# A helical minibinder against a bacterial DUF7768 protein

The starting design is a 65-residue minibinder that lays two helices against its target, a bacterial DUF7768 domain-containing protein.

Target sequence: MKIVLIAGPYYSGGDPEKIEYNIRHAEKYAIALANRNIGFFCPHLHTSHFEAKANASEEFYKELDMVIYDRACDGVVLIPGWENSSGARNEERRATERGIPKFFPKSPDDEECLAEIEHWAKK

Starting binder: GMSPTELLKEALLEAQSAADSVYLYLKRQRRKNGPTPEIDAAIAAIQKVMRAVDAGIEEASEELQ

In silico complex, binder last:
């Protein structure tokens, strides 16, 4: 099974409503991939709101996400707003270093991009 | 070579990463020790920094387009 990392902005000024928006925004892409039976890892869903729930450091979350990405993801989906997120830009650079594909859907309903991902994943 | 605007955007992205880490630390302290006026003031202060940094990144991005 091919698995893609979903990369996008999270903190957005530390505003809890914007953090929730960013989590739901990434979730829409995860659902779109699930509807096409494409494997994904979505860090926004995996540790959602953990800055308010857990005692782990930022270094721990960055390492956890990178280890899962390196071991389990065959590609990355860079969702709108990724260009202005230091975390998502790191994940984009890591894809180049690893020589794995990058996908840039314009929206969760970007059928051309979703079909491209599906075709690549189901070779 | 990077343009002055590209260099500014990269510096702001580094500041964003640092500010996100401080925000996460303060939220962790608030959860462990409960809310206090001092912790809530520090969270508000770092949120102002984060908003200003994000606005600068957006402006630099628009200029680079």
């Amino acid at each position: 099974m091919k698995i893609v990392l979903i990369a996008g902005p999270y903190y957005s000024g530390g505003d809890p409503e914007k953090i929730e928006y960013n989590i739901r925004h990434a979730e829409k892409y995860a659902i779109a991939l699930a509807n096409r039976n494409i494997g994904f890892f979505c860090p926004h869903l995996h540790t959602s709101h953990f800055e308010a729930k857990a005692n782990a450091s930022e270094e721990f979350y960055k390492e956890l996400d990178m280890v899962i990405y390196d071991r389990a993801c065959d590609g990355v989906v860079l969702i709108p707003g990724w260009e202005n997120s230091s975390g998502a830009r790191n994940e984009e650079r890591r894809a180049t270093e690893r020589g794995i594909p990058k996908f840039f859907p314009k929206s969760p309903d970007d059928e051309e991009c979703l079909a491209e991902i599906e075709h690549w994943a189901k070779k | 070579g990077m343009s002055p605007t590209e260099l500014l955007k990269e510096a702001l992205l580094e500041a964003q990463s640092a500010a996100d880490s401080v925000y996460l630390y303060l939220k962790r302290q608030r959860r462990k020790n409960g809310p206090t006026p001092e912790i809530d003031a520090a969270i508000a202060a770092i949120q102002k920094v984060m908003r200003a940094v994000d606005a600068g990144i957006e402006e630099a991005s628009e200029e680079l387009q």

The first helix makes most of the contacts. It begins beside the target's Asn84, Ser86 and Arg89, crosses target Tyr11, and ends along the target segment from Glu51 to Tyr61. The second helix meets the target's glycine loop at Gly13 and Gly14, then returns to target Asn84. All structures and effects described here are predicted by computation, and none has been checked at the bench.

## The middle and far end of the first helix

The first mutant changes aspartate 20 to isoleucine, where the binder rests on target Tyr11. Computed binding goes up relative to the start. Isoleucine touches the same tyrosine, and a branched hydrocarbon probably suits that ring better than a carboxylate, which is costly to shield from water. This mutant becomes the reference, the best design so far, on which further mutants are built and judged.

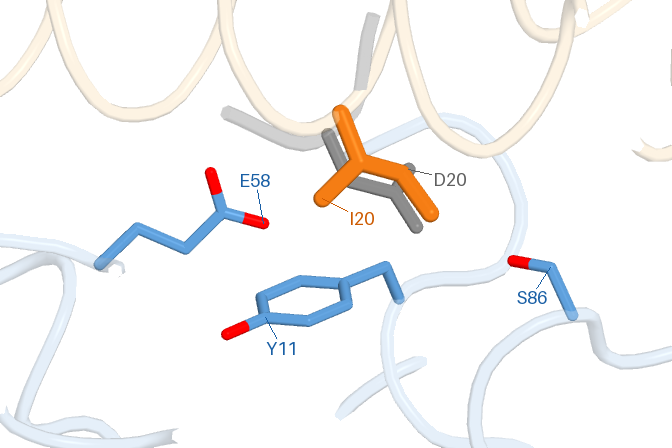
Aspartate 20 to isoleucine near target Tyr11, Glu58 and Ser86, with the old side chain gray, the new one orange and the target blue. Only one of the repeated predictions is pictured each time, with dashes for its possible hydrogen bonds; only those that persist from model to model count as bonds in the text.

One turn along, the binder's Tyr23 lies against target Gly14 and hydrogen-bonds to its backbone. Changing tyrosine 23 to histidine decreases predicted affinity sharply. Histidine still touches the glycine, but both it and binder Gln47 lack a hydrogen bond there. A smaller, more polar ring may support this loop poorly.

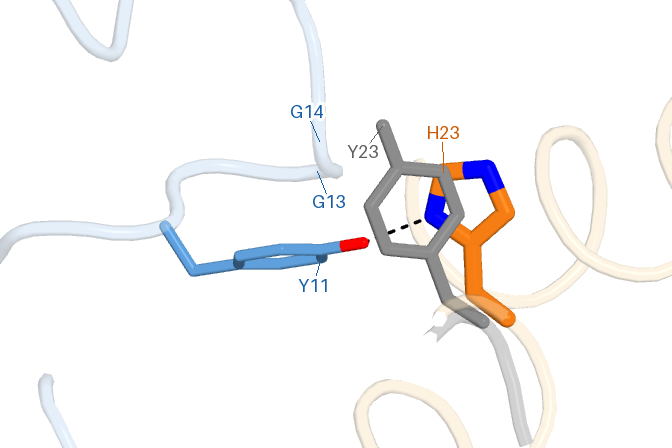
Tyrosine 23 to histidine, with target Tyr11, Gly13 and Gly14.

The next mutant combines tyrosine 23 to phenylalanine, leucine 24 to phenylalanine and arginine 31 to histidine. In the reference, the tyrosine sits on target Gly14, the leucine on target Tyr11, Glu51 and Glu58, and the arginine along target Ala52 to Asn55. Predicted affinity increases, and all three mutations enter the reference.

Binder Phe23 touches target Tyr11, Gly14 and Ile19, while Phe24 reaches target Ser57 and Tyr61. Binder His31 trades a hydrogen bond to target Asn55 for bonds to the backbone of Ala52 and Lys53. Broader nonpolar packing and backbone recognition could both contribute, but their shares cannot be separated.

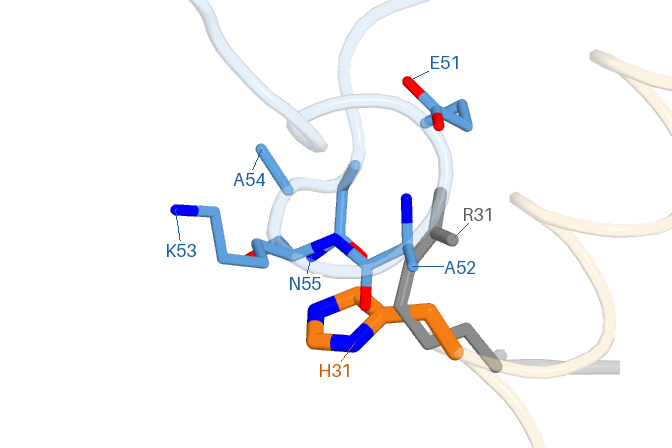
Arginine 31 to histidine, beside target Glu51 through Asn55.

## The patch around target Asn84 and Arg89

Early in the first helix, binder Leu13 rests against target Asn84 and Arg89. With the mutation of leucine 13 to tyrosine, computed binding goes down. The tyrosine keeps both contacts and adds a hydrogen bond to the backbone of target Glu83, but binder Lys9 loses its bond to target Asn84. The larger ring may be displacing its neighbour.

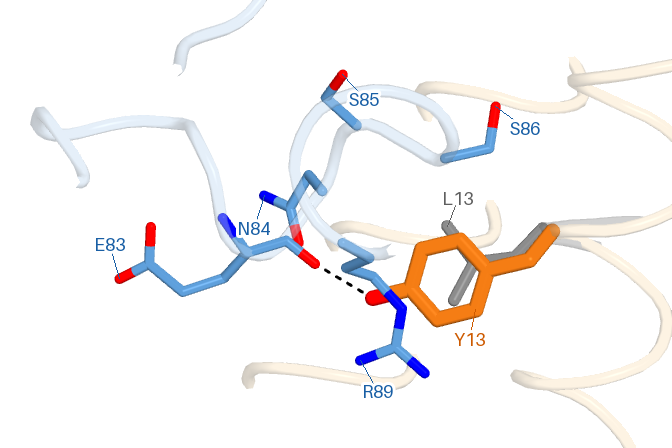
Leucine 13 to tyrosine, with target Glu83, Asn84 and Arg89.

Leucine 13 to glutamine, phenylalanine 23 to proline and isoleucine 57 to leucine together replace two side chains that touch target Asn84 and the ring over target Gly14. Predicted affinity decreases steeply, and the binder can no longer be placed reliably. Proline, which disrupts a helix's backbone hydrogen bonds, is the natural suspect, though it is not tested alone.

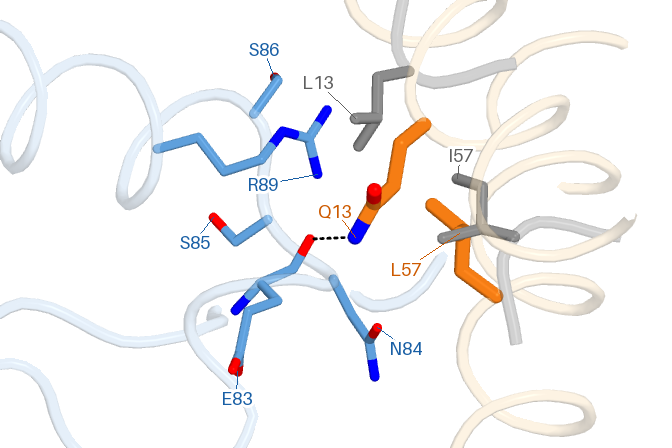
Leucine 13 to glutamine and isoleucine 57 to leucine, near target Asn84 and Arg89.

## Around target Tyr11 and Tyr61

Binder Phe24 contacts target Glu51, Ser57, Glu58 and Tyr61; Lys32 touches target Asn55; and Gln47 bonds to the backbone of target Gly14. Changing phenylalanine 24 to alanine, lysine 32 to arginine and glutamine 47 to aspartate sends computed binding far down. No trustworthy arrangement of the complex emerges, so one can only suspect the lost ring or the new charge near the glycine loop.

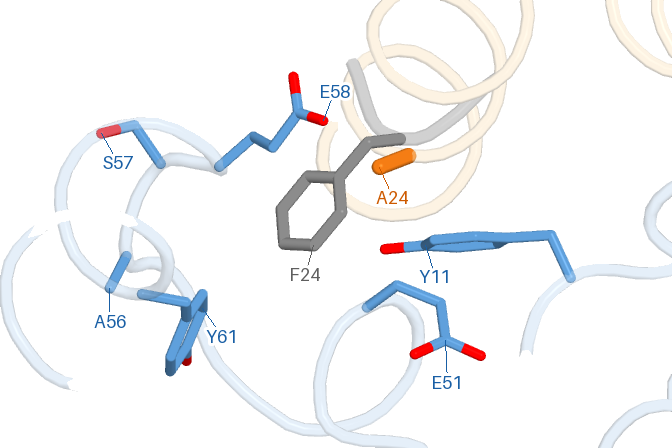
Phenylalanine 24 to alanine, laid onto the reference's pose, with target Glu51, Glu58 and Tyr61.

Phenylalanine 24 to tyrosine adds just a hydroxyl to the ring beside target Glu58 and Tyr61. Predicted affinity decreases. The ring keeps its partners and gains target Tyr11, but binder Phe23 leaves target Ile19 and binder Arg28 loses its bond to target Asn55. Accommodating the hydroxyl may shift the helix.

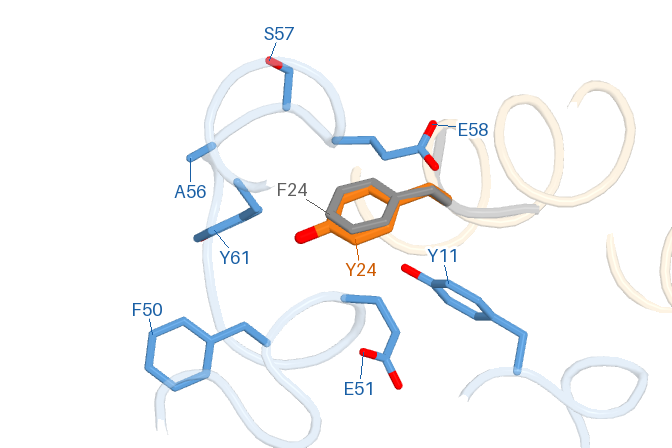
Phenylalanine 24 to tyrosine, among target Tyr11, Phe50, Glu58 and Tyr61.

Another mutant joins isoleucine 20 to asparagine, serine 21 to glutamate and phenylalanine 24 to leucine. The isoleucine covers target Tyr11, the serine hydrogen-bonds to target Glu58, and the ring reaches target Ser57 and Tyr61. Computed binding goes down, despite new salt bridges from binder Glu21 to target Lys62 and binder Arg28 to target Glu58. Leucine misses target Ser57 and Tyr61, and asparagine puts a polar group on target Tyr11, so the charge pairs apparently cannot make up for poorer nonpolar packing.

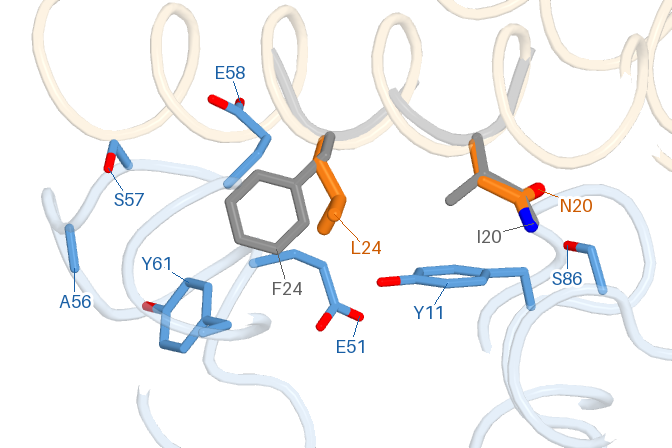
Phenylalanine 24 to leucine and isoleucine 20 to asparagine, with target Tyr11, Glu58 and Tyr61.

Next come isoleucine 20 to tyrosine, lysine 27 to arginine and glutamine 47 to histidine, at positions touching target Tyr11, Glu51 and Gly14 respectively. The decrease in predicted affinity is large. All those contacts survive, and the tyrosine adds a bond to the backbone of target Ser12, so the contacts do not explain the result.

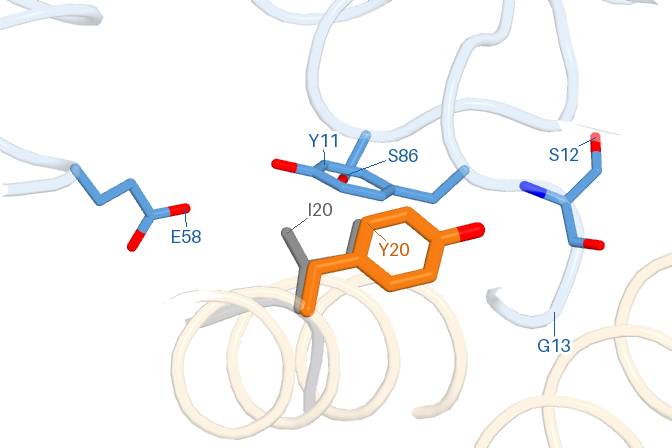
Isoleucine 20 to tyrosine, beside target Tyr11, Ser12 and Gly13.

Phenylalanine 24 to histidine, next to target Tyr61, comes with two second-helix mutations: methionine 50 to tyrosine, over target Gly13 and Gly14, and serine 61 to glutamine, where the serine bonds to target Asn84. Computed binding goes down markedly. Histidine keeps the old ring's partners, tyrosine lies along target Tyr11 to Gly13, and glutamine touches target Asn84 without the hydrogen bond. Added polarity, added bulk or the missing bond could each matter.

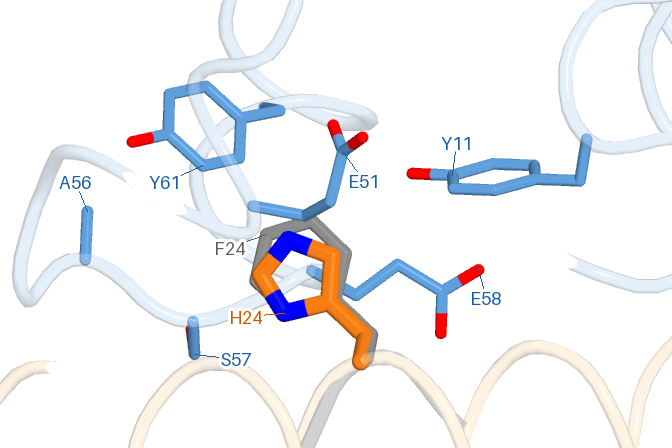
Phenylalanine 24 to histidine, with target Glu51, Ser57, Glu58 and Tyr61.

On its own, phenylalanine 23 to asparagine replaces the ring lying on target Tyr11, Gly14 and Ile19. Predicted affinity decreases. Asparagine finds no lasting partner, and binder Gln47 and Met50 each lose an interaction with target Gly14. As with histidine here, a smaller polar residue seems to loosen the hold on the loop.

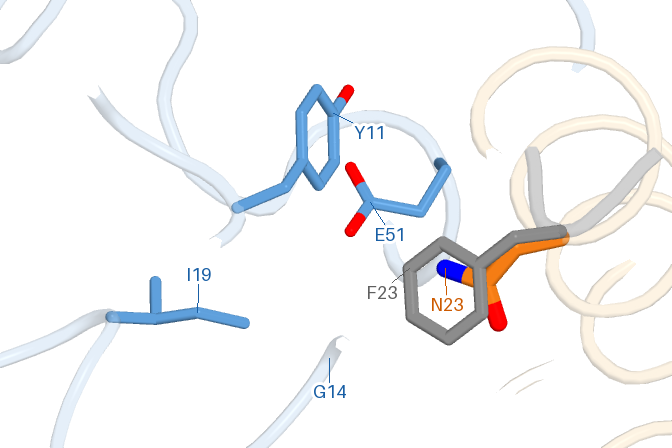
Phenylalanine 23 to asparagine, with target Tyr11, Gly14 and Ile19.

Phenylalanine 24 to tryptophan enlarges the ring set among target Glu51, Glu58 and Tyr61. Here computed binding goes down. The indole hydrogen-bonds to target Tyr11 and reaches target Phe50, but binder Phe23, Arg28 and His31 each give up a contact. As with tyrosine, the extra size appears to come at the neighbours' expense.

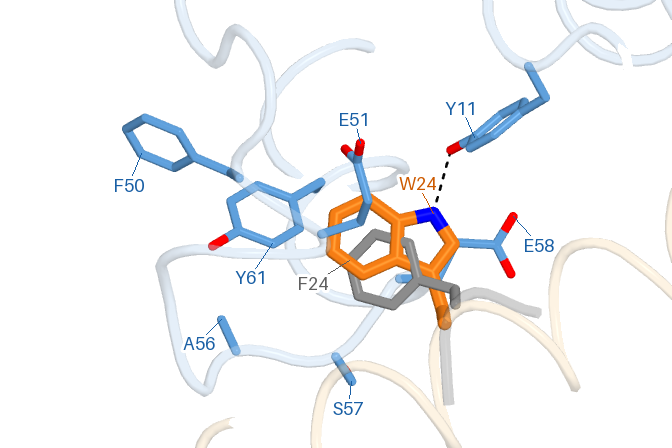
Phenylalanine 24 to tryptophan, among target Tyr11, Phe50, Glu51 and Tyr61.

## The target's Ala52 stretch and glycine loop

Binder Lys27 leans on target Glu51 without forming a salt bridge. Mutating lysine 27 to methionine increases predicted affinity, and the mutation joins the reference. Methionine touches both Glu51 and Ala52 of the target. It probably suits the spot by offering a similar flexible chain with no charge to keep hydrated.

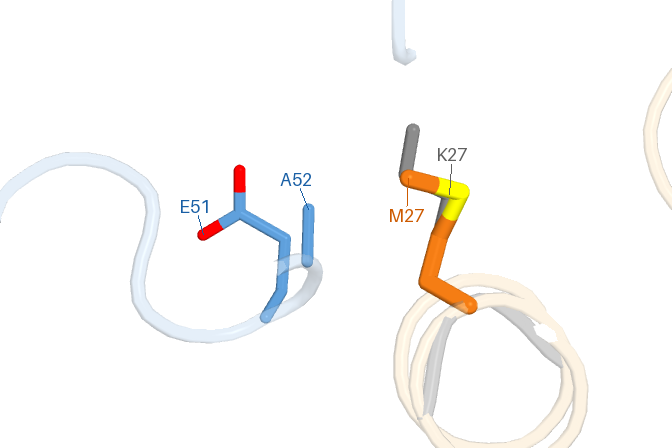
Lysine 27 to methionine, against target Glu51 and Ala52.

Arginine 28 to glycine removes a side chain that runs along target Asn55, Ala56 and Ser57, with a hydrogen bond to the asparagine's backbone. Computed binding is essentially unchanged, and the reference keeps arginine. Glycine only grazes target Glu51, which suggests that the arginine's contacts bring little net benefit.

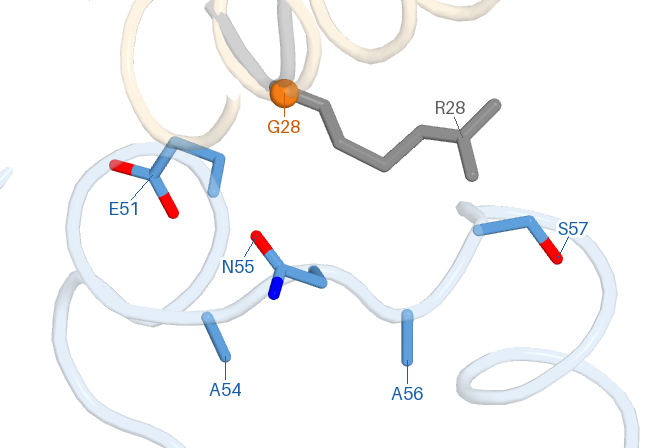
Arginine 28 to glycine, with target Glu51, Asn55, Ala56 and Ser57.

On the second helix, glutamine 47 to histidine now appears alone, replacing a hydrogen-bond partner of the target's Gly14 backbone. Predicted affinity decreases. Histidine rests on that glycine and bonds to target Gly13 instead. Glutamine's flexible amide may simply match the loop's geometry better.

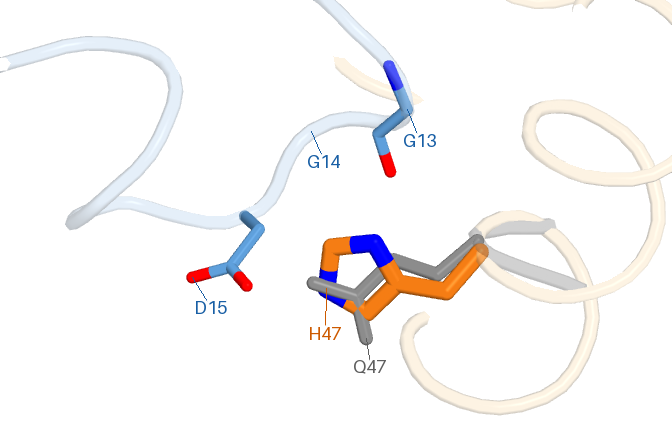
Glutamine 47 to histidine, beside target Gly13, Gly14 and Asp15.

Lysine 9 to tryptophan, phenylalanine 24 to alanine and lysine 32 to leucine span the first helix. The first lysine bonds to target Glu83 and Asn84, the ring reaches from target Tyr11 to Tyr61, and the second lysine touches target Asn55. Computed binding goes down. Tryptophan keeps the bond to target Asn84 and leucine stays on target Asn55, but alanine reaches only target Glu58. Lost central packing is a plausible cause, though not an isolated one.

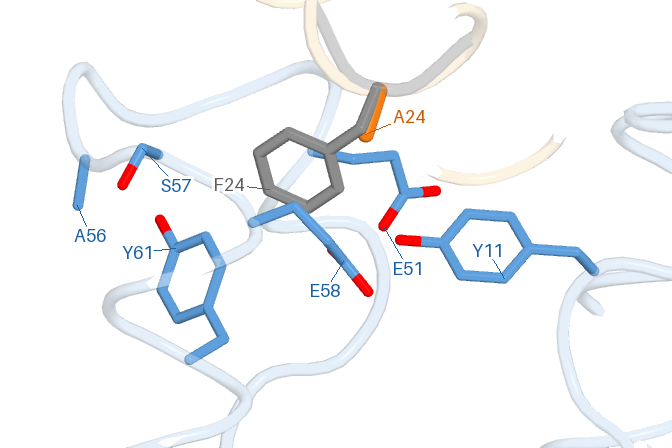
Phenylalanine 24 to alanine, with target Tyr11, Glu58 and Tyr61.

Binder Asp54 hydrogen-bonds to the backbone of target Gly13. Changing aspartate 54 to histidine decreases predicted affinity. The histidine lies against target Ser12 without that bond, and binder Phe24 loses touch with target Tyr11. A compact hydrogen-bond acceptor seems the better fit.

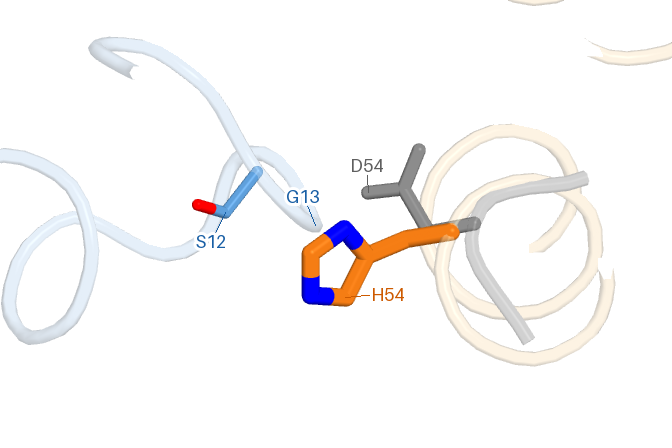
Aspartate 54 to histidine, next to target Ser12 and Gly13.

Serine 21 to glutamate, arginine 28 to serine and histidine 31 to glutamine alter residues that bond, in turn, to target Glu58, Asn55, and the backbone of Ala52 and Lys53. Computed binding goes down. The first two positions still bond to their partners, while glutamine only touches target Lys53 and Asn55. Since position 28 tolerates glycine, suspicion falls on histidine's lost bonds or the added glutamate.

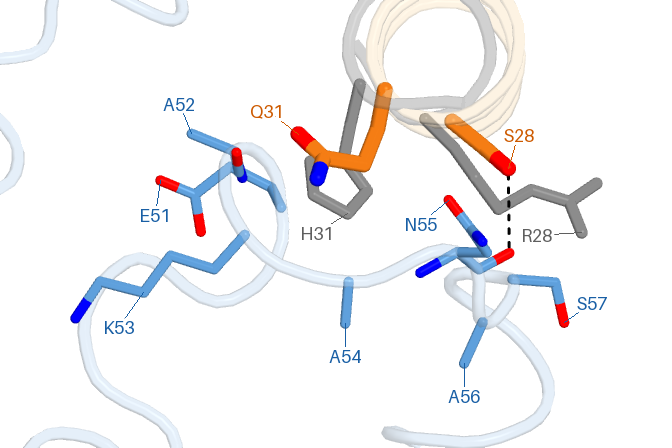
Histidine 31 to glutamine and arginine 28 to serine, along target Glu51 through Ser57.

Binder Glu10 forms a salt bridge with target Arg89, Gln47 bonds to target Gly14, and Arg51 just brushes target Gly13. With glutamate 10 to aspartate, glutamine 47 to leucine and arginine 51 to serine, predicted affinity decreases greatly. The shorter acid scarcely reaches its partner, leucine touches the loop without bonding, and serine remains marginal. Losing two polar links at once is the likely cost.

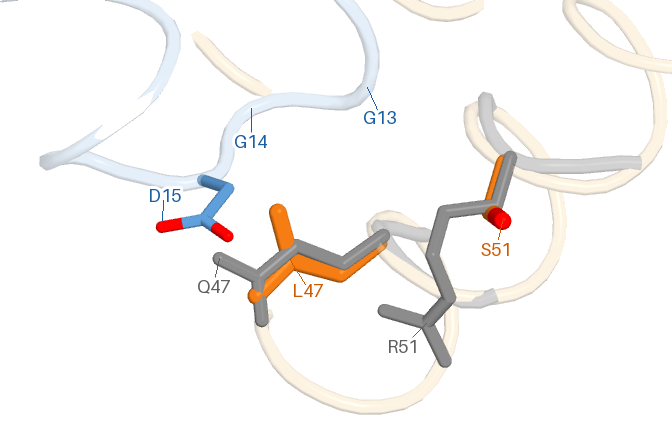
Glutamine 47 to leucine and arginine 51 to serine, near target Gly13, Gly14 and Asp15.

## The whole interface

The best design overall carries aspartate 20 to isoleucine, tyrosine 23 to phenylalanine, leucine 24 to phenylalanine, lysine 27 to methionine and arginine 31 to histidine. Its predicted affinity is far above that of the start, and its interface is modelled with confidence.

Final binder: GMSPTELLKEALLEAQSAAISVFFYLMRQRHKNGPTPEIDAAIAAIQKVMRAVDAGIEEASEELQ

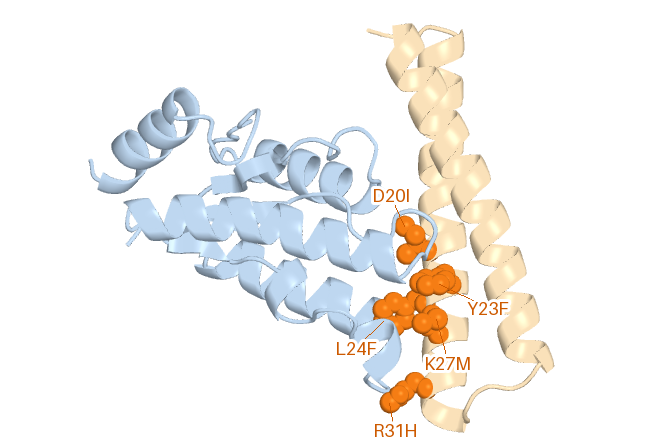
The final complex, with the target pale blue, the binder pale orange and the side chains that differ from the start as orange spheres.

The predictions favor a nonpolar strip along the binder's first helix: Ile20 on target Tyr11, Phe23 on target Gly14 and Ile19, Phe24 between target Tyr11 and Tyr61, and Met27 on target Glu51 and Ala52. Phenylalanine fares best at both aromatic positions. Smaller polar residues at 23 and larger rings at 24 are disfavored, as are the combinations that shrink 24 or put proline in the helix.

Around that strip, they favor polar side chains that reach the target's backbone, with binder His31 at target Ala52 and Lys53, and binder Gln47 and Asp54 at the glycine loop. Near target Asn84 and Arg89, they favor keeping binder Leu13, Glu10 and Ser61, although the evidence for the last two, as for His31, comes only from combined mutations. Binder position 28 appears permissive. Extra contacts alone are a poor guide, since several mutants gain a hydrogen bond or salt bridge while their computed binding goes down.